# Fitting an antibody Fv to ribosomal protein L29

How does an antibody grip a largely helical surface where tyrosine rings sit beside charged side chains and exposed backbone? It has to cover the nonpolar parts while finding partners for the polar groups it takes out of water. That is the problem posed by this site on 50S ribosomal protein L29 from a Candidatus Aenigmatarchaeota archaeon.

Target sequence: MLKDINDIKDTYNKIRQIESKLHKVKTLHSLGKLGIKETKSELLSLEGELNVLIKELPATERHYYYYKRLYGHPVKPAGKVHRSANR

Starting Fv: VH: EVQLVESGGALVQPGRSLRLSCAASGFTLSRSFMHWVRQAPGKGLEWVSGIYPDPDDKGYADSVKGRFTISRDNAKNSLYLQVNSLRAEDTALYYCVKFPNPFPPPRNPEDLKTYWGQGTLVTVSS VL: DIVMTQFPLSLPVTPGEPASISCRSSQSVLGSFGGYALDWYLQKPGQSPQLLIYLASKRHSGVPDRFSGSGSGTDFTLKISRVEAEDVGVYYCMQHFDDPTFGQGTRLEIK

Structure prediction before any mutation:
Amino acid sequence: MLKDINDIKDTYNKIRQIESKLHKVKTLHSLGKLGIKETKSELLSLEGELNVLIKELPATERHYYYYKRLYGHPVKPAGKVHRSANR
Amino acid sequence: EVQLVESGGALVQPGRSLRLSCAASGFTLSRSFMHWVRQAPGKGLEWVSGIYPDPDDKGYADSVKGRFTISRDNAKNSLYLQVNSLRAEDTALYYCVKFPNPFPPPRNPEDLKTYWGQGTLVTVSS
Amino acid sequence: DIVMTQFPLSLPVTPGEPASISCRSSQSVLGSFGGYALDWYLQKPGQSPQLLIYLASKRHSGVPDRFSGSGSGTDFTLKISRVEAEDVGVYYCMQHFDDPTFGQGTRLEIK
Repeated sequence: MLKDINDIKDTYNKIRQIESKLHKVKTLHSLGKLGIKETKSELLSLEGELNVLIKELPATERHYYYYKRLYGHPVKPAGKVHRSANR
Repeated sequence: EVQLVESGGALVQPGRSLRLSCAASGFTLSRSFMHWVRQAPGKGLEWVSGIYPDPDDKGYADSVKGRFTISRDNAKNSLYLQVNSLRAEDTALYYCVKFPNPFPPPRNPEDLKTYWGQGTLVTVSS
Repeated sequence: DIVMTQFPLSLPVTPGEPASISCRSSQSVLGSFGGYALDWYLQKPGQSPQLLIYLASKRHSGVPDRFSGSGSGTDFTLKISRVEAEDVGVYYCMQHFDDPTFGQGTRLEIK
């Protein structure tokens, strides 16, 4: 079932929270404060949660995340002002 | 040169199953949003199923949920549709399709292109 | 599912005259990155469908400039400024904001 705009915004907020947690896990590992086994386990869990949230989005919104996974950060649309991709 | 070539359509009795195939050449299927669209004789276009770059991300029209299964074999660059429990209303020409994907603006111009196969005919008759 | 409703379903046109086809979606098809996920296809007799317009208003490569698309919100229009005999066929709008759905089709005929 398709969500209204507020539901989509809520899903994006949850995604940003997961992405923030992913960044924190990677940072702790690079600082030597989280071991390799714990890092792999946490990333796998967080990536699983992220995939569930991405699949809650309409197909067009999911295109951004799948494109990002394939090609890295997308080029912004010419002539339109739009929300930037996560960086 | 890009080609989508469908196969596997046949004349079958109700309740039977078929596996439709789509062989792609000239582009990489796994990076594309791929779809099956059908057209009953003399009728309009009906989206049936889609599979996205994440292969666990699949969609189905309500009329085929539970009976049809879309899949992709990346090594063979091929798309499949398993069609089970066929009914008379499933009689149609089945197209393998890539729609243009302008979201977000792509680095690869291929993503803006569209491709349709010639279709493979499924006839379900008692 | 997003329901796409086309009007009219049958469109007889005198050659050289304009034609207009309407398409309404049951909800917004505007992507958060801009642009409407709304395509127009033409299926000529005996052929596979061919793309005319994407993003509601952008002509696909090789499509004559007599074809134009417009619209906003949930209401979209395909216009042909001067109909030619080769334009005969069935026109479909299609949304891909979510799982794709097609309109019922508009049969354009020369009268």

All structures and binding effects here are computational predictions, not laboratory measurements. Numbering runs sequentially along each chain. Antibody residues are marked heavy or light, and unmarked residues belong to the target. Each mutant is built on, and compared with, the best design so far, called the incumbent.

## Light Phe33His/Phe97Tyr

Light Phe33His/Phe97Tyr is predicted to improve binding and becomes the incumbent. In CDR-L1, the histidine keeps the old contact with Tyr64, reaches Tyr12 and hydrogen-bonds to Glu61. In CDR-L3, the tyrosine preserves the backbone bonds to Ala59 and Thr60 and adds packing against Thr60. Either mutation could be responsible.

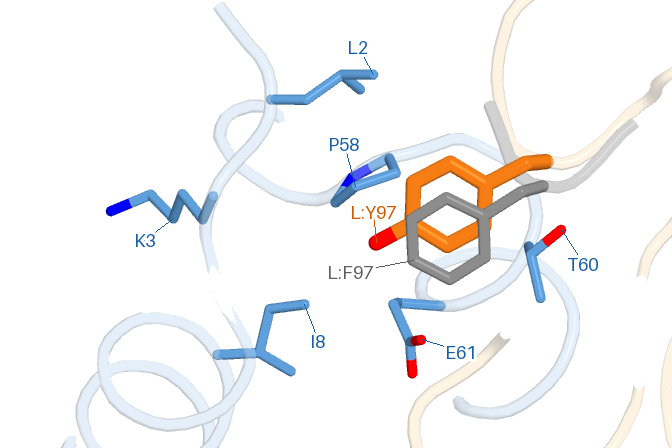
Light Phe97Tyr, with the old side chain gray, the new one orange, and target residues including Leu2, Pro58 and Thr60 blue. Throughout, dashed lines are the polar contacts of just the one model drawn; some don't hold up in repeat predictions, and the text doesn't count them.

## Heavy Pro105Leu/light Asp98Pro

Heavy Pro105Leu/light Asp98Pro brings a large predicted loss. The original proline, in CDR-H3, touches Pro74, and the aspartate hydrogen-bonds to the Ala59 backbone. A proline side chain cannot make that bond, but the mutant has no reliable pose to confirm the cause.

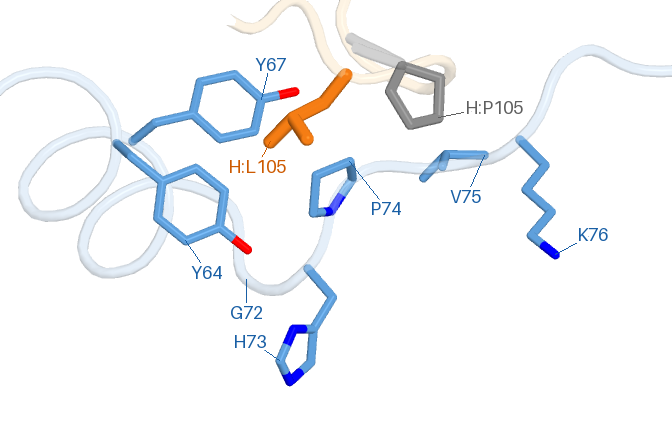
Heavy Pro105Leu, overlaid on the earlier pose near Tyr67, Pro74 and Val75.

## Heavy Tyr52Phe/Pro105Glu

With heavy Tyr52Phe/Pro105Glu the modelled interface improves, and both mutations carry forward. The CDR-H2 ring, previously against Arg62 and Tyr66, now also meets Ala59 and His63. The glutamate gives up Pro74 and finds no steady partner, so better seating of the ring is a plausible, unproven explanation.

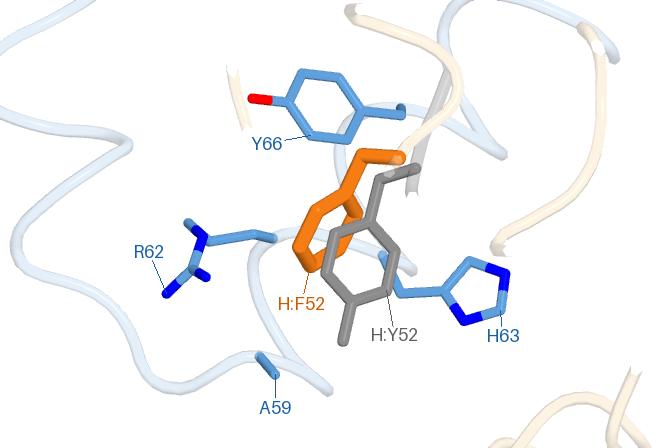
Heavy Tyr52Phe among Ala59, Arg62, His63 and Tyr66.

## Heavy Phe33Asp/Phe52Trp

Heavy Phe33Asp/Phe52Trp is predicted to impair binding severely. The aspartate only grazes His63, which the CDR-H1 phenylalanine covered, and the tryptophan loses Arg62 and His63. Both mutations thus take packing away from the same histidine, which may account for the loss.

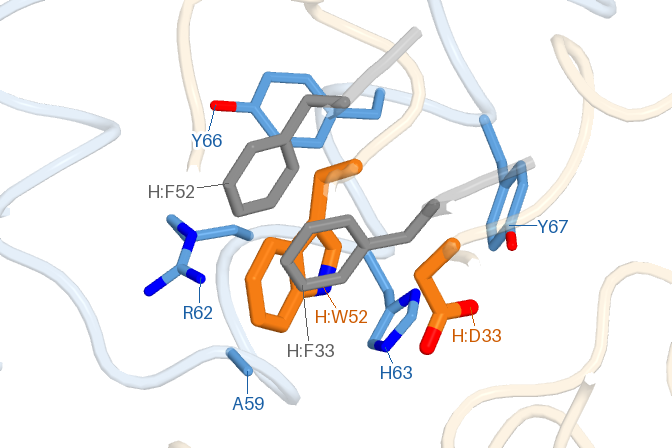
Heavy Phe33Asp/Phe52Trp beside Ala59, Arg62, His63 and Tyr66.

## Heavy Phe33Asp/Asp57Ala

The modelled interface deteriorates sharply with heavy Phe33Asp/Asp57Ala. In the incumbent, heavy Asp57 forms a salt bridge with Arg62 and a hydrogen bond to Tyr66. Alanine can make neither, and the ring against His63 goes too. The mutant cannot be placed with confidence.

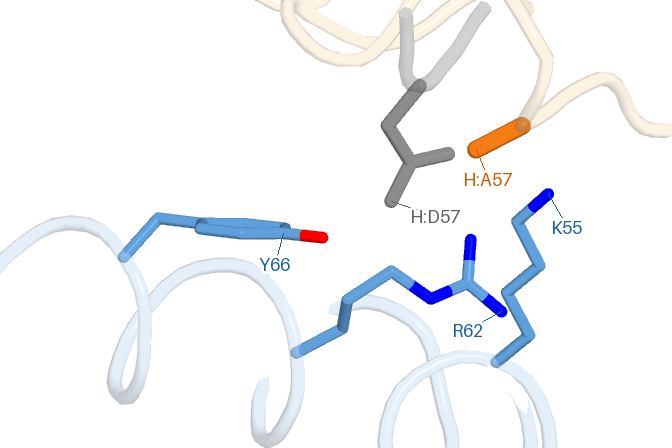
Heavy Asp57Ala with Lys55, Arg62 and Tyr66.

## Heavy Pro102Ser/light Asp98Trp

Heavy Pro102Ser/light Asp98Trp gives a predicted loss. Serine trades the proline's packing against Thr60 and His63 for a hydrogen bond to Thr60. Tryptophan reaches Lys3 but forfeits the aspartate's bond to the Ala59 backbone. The new contacts apparently fail to repay the old.

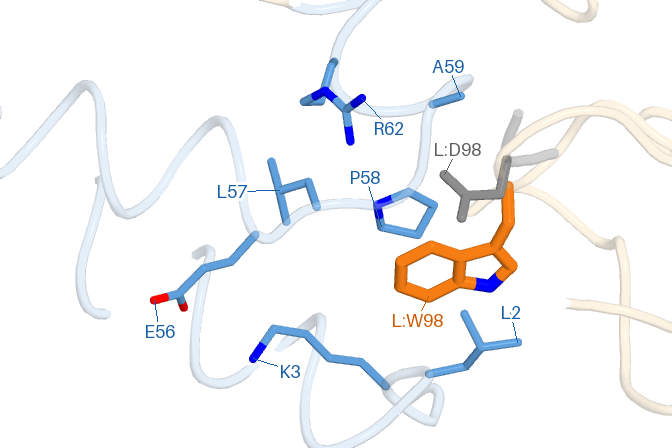
Light Asp98Trp near Leu2, Lys3, Pro58 and Ala59.

## Heavy Arg107Ser/light Tyr97Ala

A large predicted loss follows heavy Arg107Ser/light Tyr97Ala. The arginine lies against Tyr67 and Pro74, and the tyrosine against Leu2 and Pro58. Shortening both probably removes support from two separate parts of the site, although the new pose is unresolved.

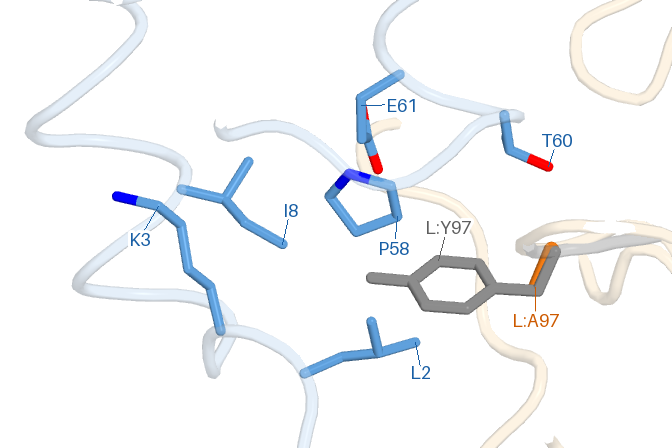
Light Tyr97Ala, overlaid on the earlier pose beside Leu2, Pro58 and Thr60.

## Heavy Asn101Leu/light Tyr97Lys

Heavy Asn101Leu/light Tyr97Lys is predicted to impair binding. Leucine settles against His63 and Tyr67, which the asparagine only brushed. Lysine keeps the backbone pairing with Ala59 and Thr60 but loses Leu2 and Pro58, and light His96 loses its bond to Thr60. The light-chain losses may outweigh the added packing.

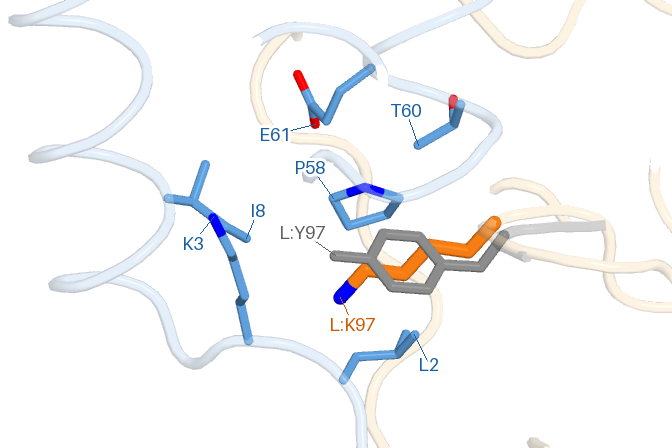
Light Tyr97Lys with Leu2, Pro58, Thr60 and Glu61.

## Heavy Phe52Leu/light Ser32Trp

With heavy Phe52Leu/light Ser32Trp the modelled interface deteriorates. Tryptophan spreads over Ile5, Ile8, Lys9 and Tyr12 at the cost of the serine's side-chain bond to Glu61. Meanwhile Ala59 loses both its packing with heavy position 52 and its backbone bond to light Tyr97. The wider footprint seems not to compensate.

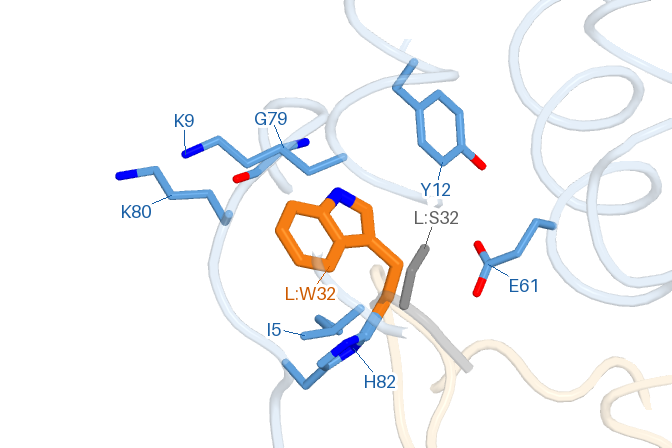
Light Ser32Trp near Ile5, Lys9, Tyr12 and Glu61.

## Heavy Pro53Asp/light Tyr97Leu

Heavy Pro53Asp/light Tyr97Leu is predicted to impair binding greatly. A charge replaces the proline resting against Tyr66 and Leu70, and the ring over Leu2 and Pro58 disappears. Both could spoil nonpolar packing, though no dependable pose shows how.

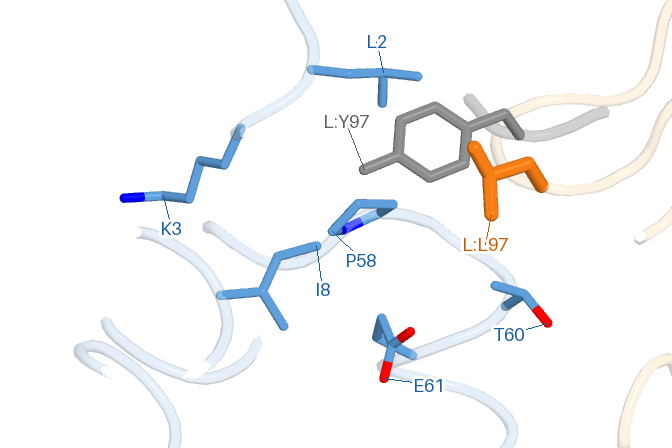
Light Tyr97Leu near Leu2, Pro58 and Thr60.

## Heavy Glu105Tyr/light His33Trp

Heavy Glu105Tyr/light His33Trp produces a predicted loss. Tyrosine finds Val75, Lys76 and Pro77 where glutamate had no steady contact, and tryptophan adds Thr60 to Tyr64. Elsewhere, heavy Pro53 leaves Tyr66 and heavy Pro102 leaves His63, suggesting that the added bulk unsettles existing packing.

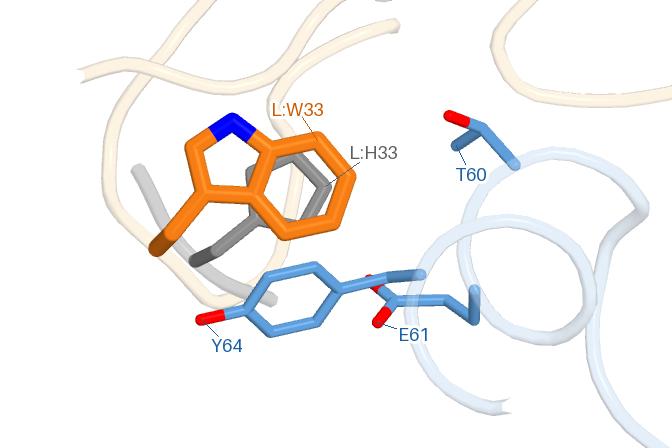
Light His33Trp beside Thr60, Glu61 and Tyr64.

## Heavy Pro102Tyr/light Tyr97Glu

With heavy Pro102Tyr/light Tyr97Glu the modelled interface deteriorates badly. Tyrosine may crowd the proline's place against Thr60 and His63, while glutamate brings charge toward nonpolar Leu2 and Pro58. The pose is too uncertain to check either idea.

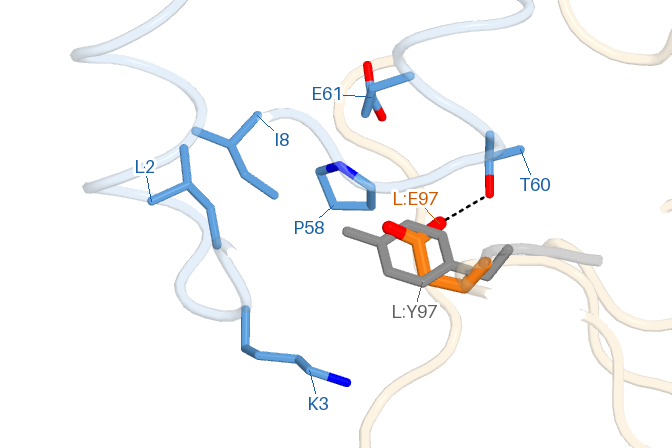
Light Tyr97Glu with Leu2, Pro58 and Glu61.

## Heavy Asp57Glu/Arg107Glu

Heavy Asp57Glu/Arg107Glu causes a large predicted loss and leaves no trustworthy pose. The longer acid may misalign with Arg62 and Tyr66. At heavy position 107, glutamate reverses the charge and cannot donate the arginine's hydrogen bond to the Pro74 backbone.

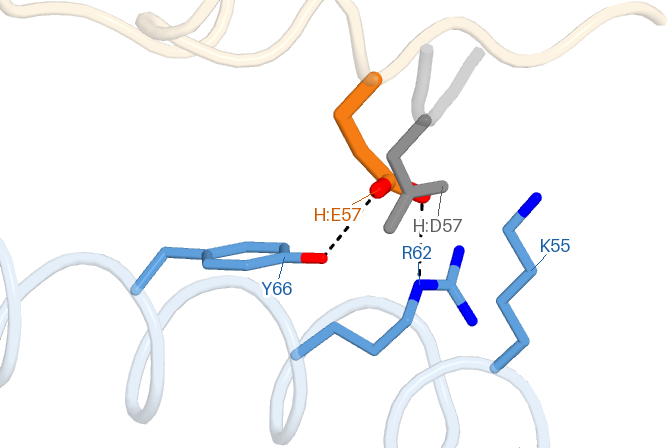
Heavy Asp57Glu beside Lys55, Arg62 and Tyr66.

## Heavy Phe33Val/Asn101Val

Heavy Phe33Val/Asn101Val yields a predicted gain and becomes the incumbent. One valine keeps the phenylalanine's contact with His63, and the other firms up the asparagine's glancing touch on it. Heavy Phe103 now reaches Pro74, and heavy Glu105 pairs backbones with Val75 and meets Pro77. Compact nonpolar side chains may let CDR-H3 settle closer.

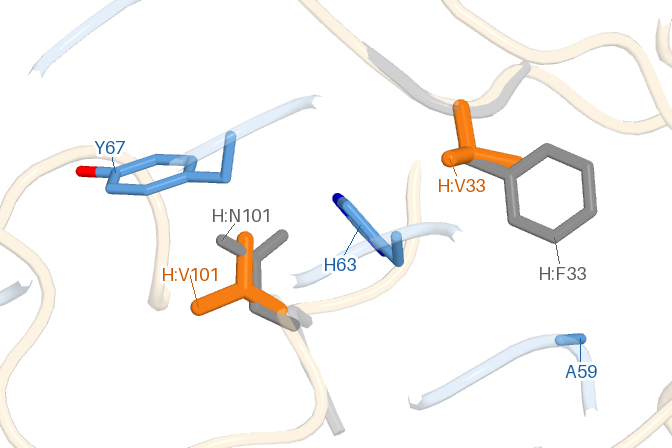
Heavy Phe33Val/Asn101Val near Ala59, His63 and Tyr67.

## Heavy Asn108Ile/light His96Asp

Heavy Asn108Ile/light His96Asp is predicted to impair binding. The original residues bond through their backbones to Tyr67 and Thr60, respectively. Isoleucine instead leans on Tyr71, and aspartate scarcely reaches Thr60. Losing those bonds, along with the Val75 pairing, is a likely cause.

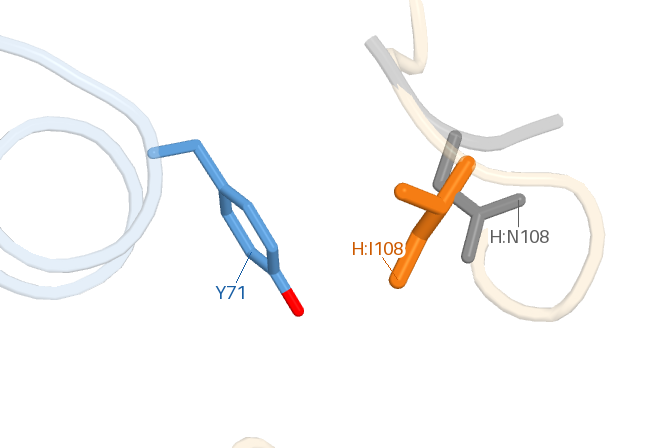
Heavy Asn108Ile beside Tyr71, with the earlier binder overlaid on the new pose.

## Heavy Asp57Val/light His33Phe

Heavy Asp57Val/light His33Phe gives a steep predicted loss. Valine still touches Tyr66 but gives up the hydrogen bond to it and the Arg62 salt bridge. Phenylalanine keeps Tyr64 and exchanges Tyr12 for Thr60. The missing polar bonds probably matter, though either mutation could contribute.

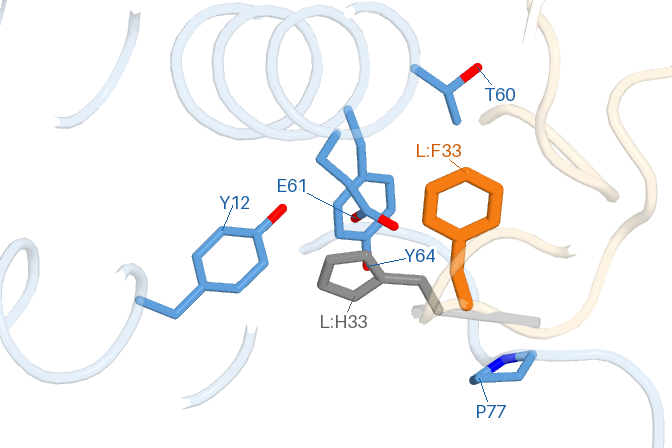
Light His33Phe among Tyr12, Thr60, Glu61 and Tyr64.

## Heavy Phe103Met/light Ser32Asp

With heavy Phe103Met/light Ser32Asp the modelled interface deteriorates severely. Methionine retains Tyr64 and Tyr67 and reaches Val75, but loses His63 and Pro74. Aspartate replaces the serine's side-chain bond to Glu61 with a nearby negative charge, which probably repels it.

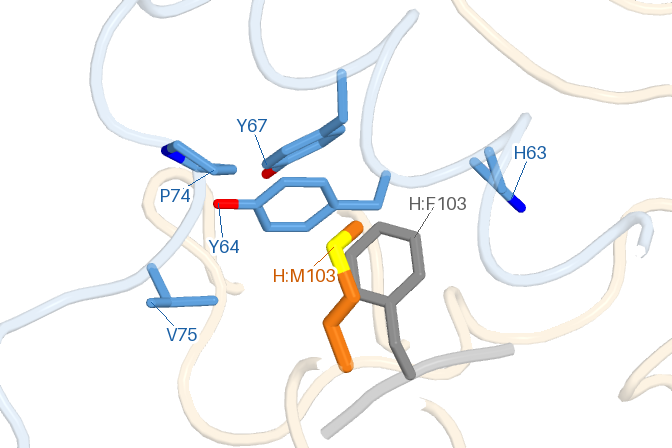
Heavy Phe103Met with His63, Tyr64, Tyr67, Pro74 and Val75.

## The resulting Fv and what the site favors

The best design combines heavy Phe33Val/Tyr52Phe/Asn101Val/Pro105Glu with light Phe33His/Phe97Tyr. It shows a large predicted gain over the start, with moderate confidence in the modelled interface.

Final Fv: VH: EVQLVESGGALVQPGRSLRLSCAASGFTLSRSVMHWVRQAPGKGLEWVSGIFPDPDDKGYADSVKGRFTISRDNAKNSLYLQVNSLRAEDTALYYCVKFPVPFPEPRNPEDLKTYWGQGTLVTVSS VL: DIVMTQFPLSLPVTPGEPASISCRSSQSVLGSHGGYALDWYLQKPGQSPQLLIYLASKRHSGVPDRFSGSGSGTDFTLKISRVEAEDVGVYYCMQHYDDPTFGQGTRLEIK

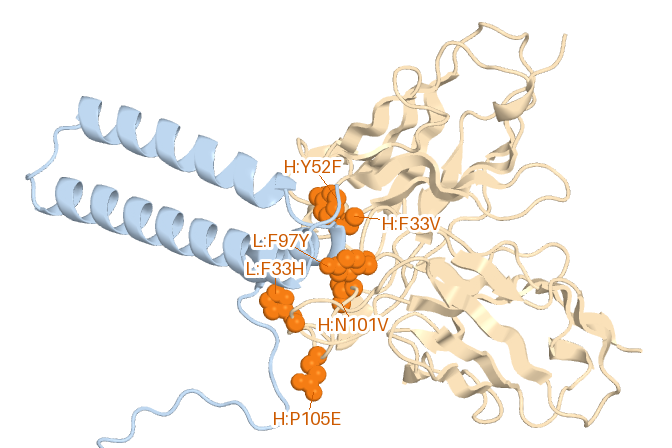
The final complex, with the target pale blue, the binder pale orange and the mutated side chains as orange spheres.

Because every mutant carries two mutations, preferences at single positions remain inferences. The predictions favor nonpolar cover around His63: valines at heavy 33 and 101, phenylalanines at heavy 52 and 103, and proline at heavy 102. Alongside, they favor heavy Pro53 against Tyr66 and Leu70, heavy Asp57 bonding to Arg62 and Tyr66, and heavy Arg107 and Asn108 at Tyr67.

On the light chain, they favor tyrosine at 97, covering Pro58 while its backbone pairs with Ala59 and Thr60, flanked by the hydrogen bonds of light His96 and Asp98. Light Ser32 supplies a small neutral partner for Glu61, and light His33 a modest ring against Tyr12 and Tyr64.

The predictions disfavor new acids beside His63, Glu61 or the nonpolar patches, any tested replacement of heavy Asp57 or light Tyr97, and bulky side chains that win new contacts at the expense of established ones.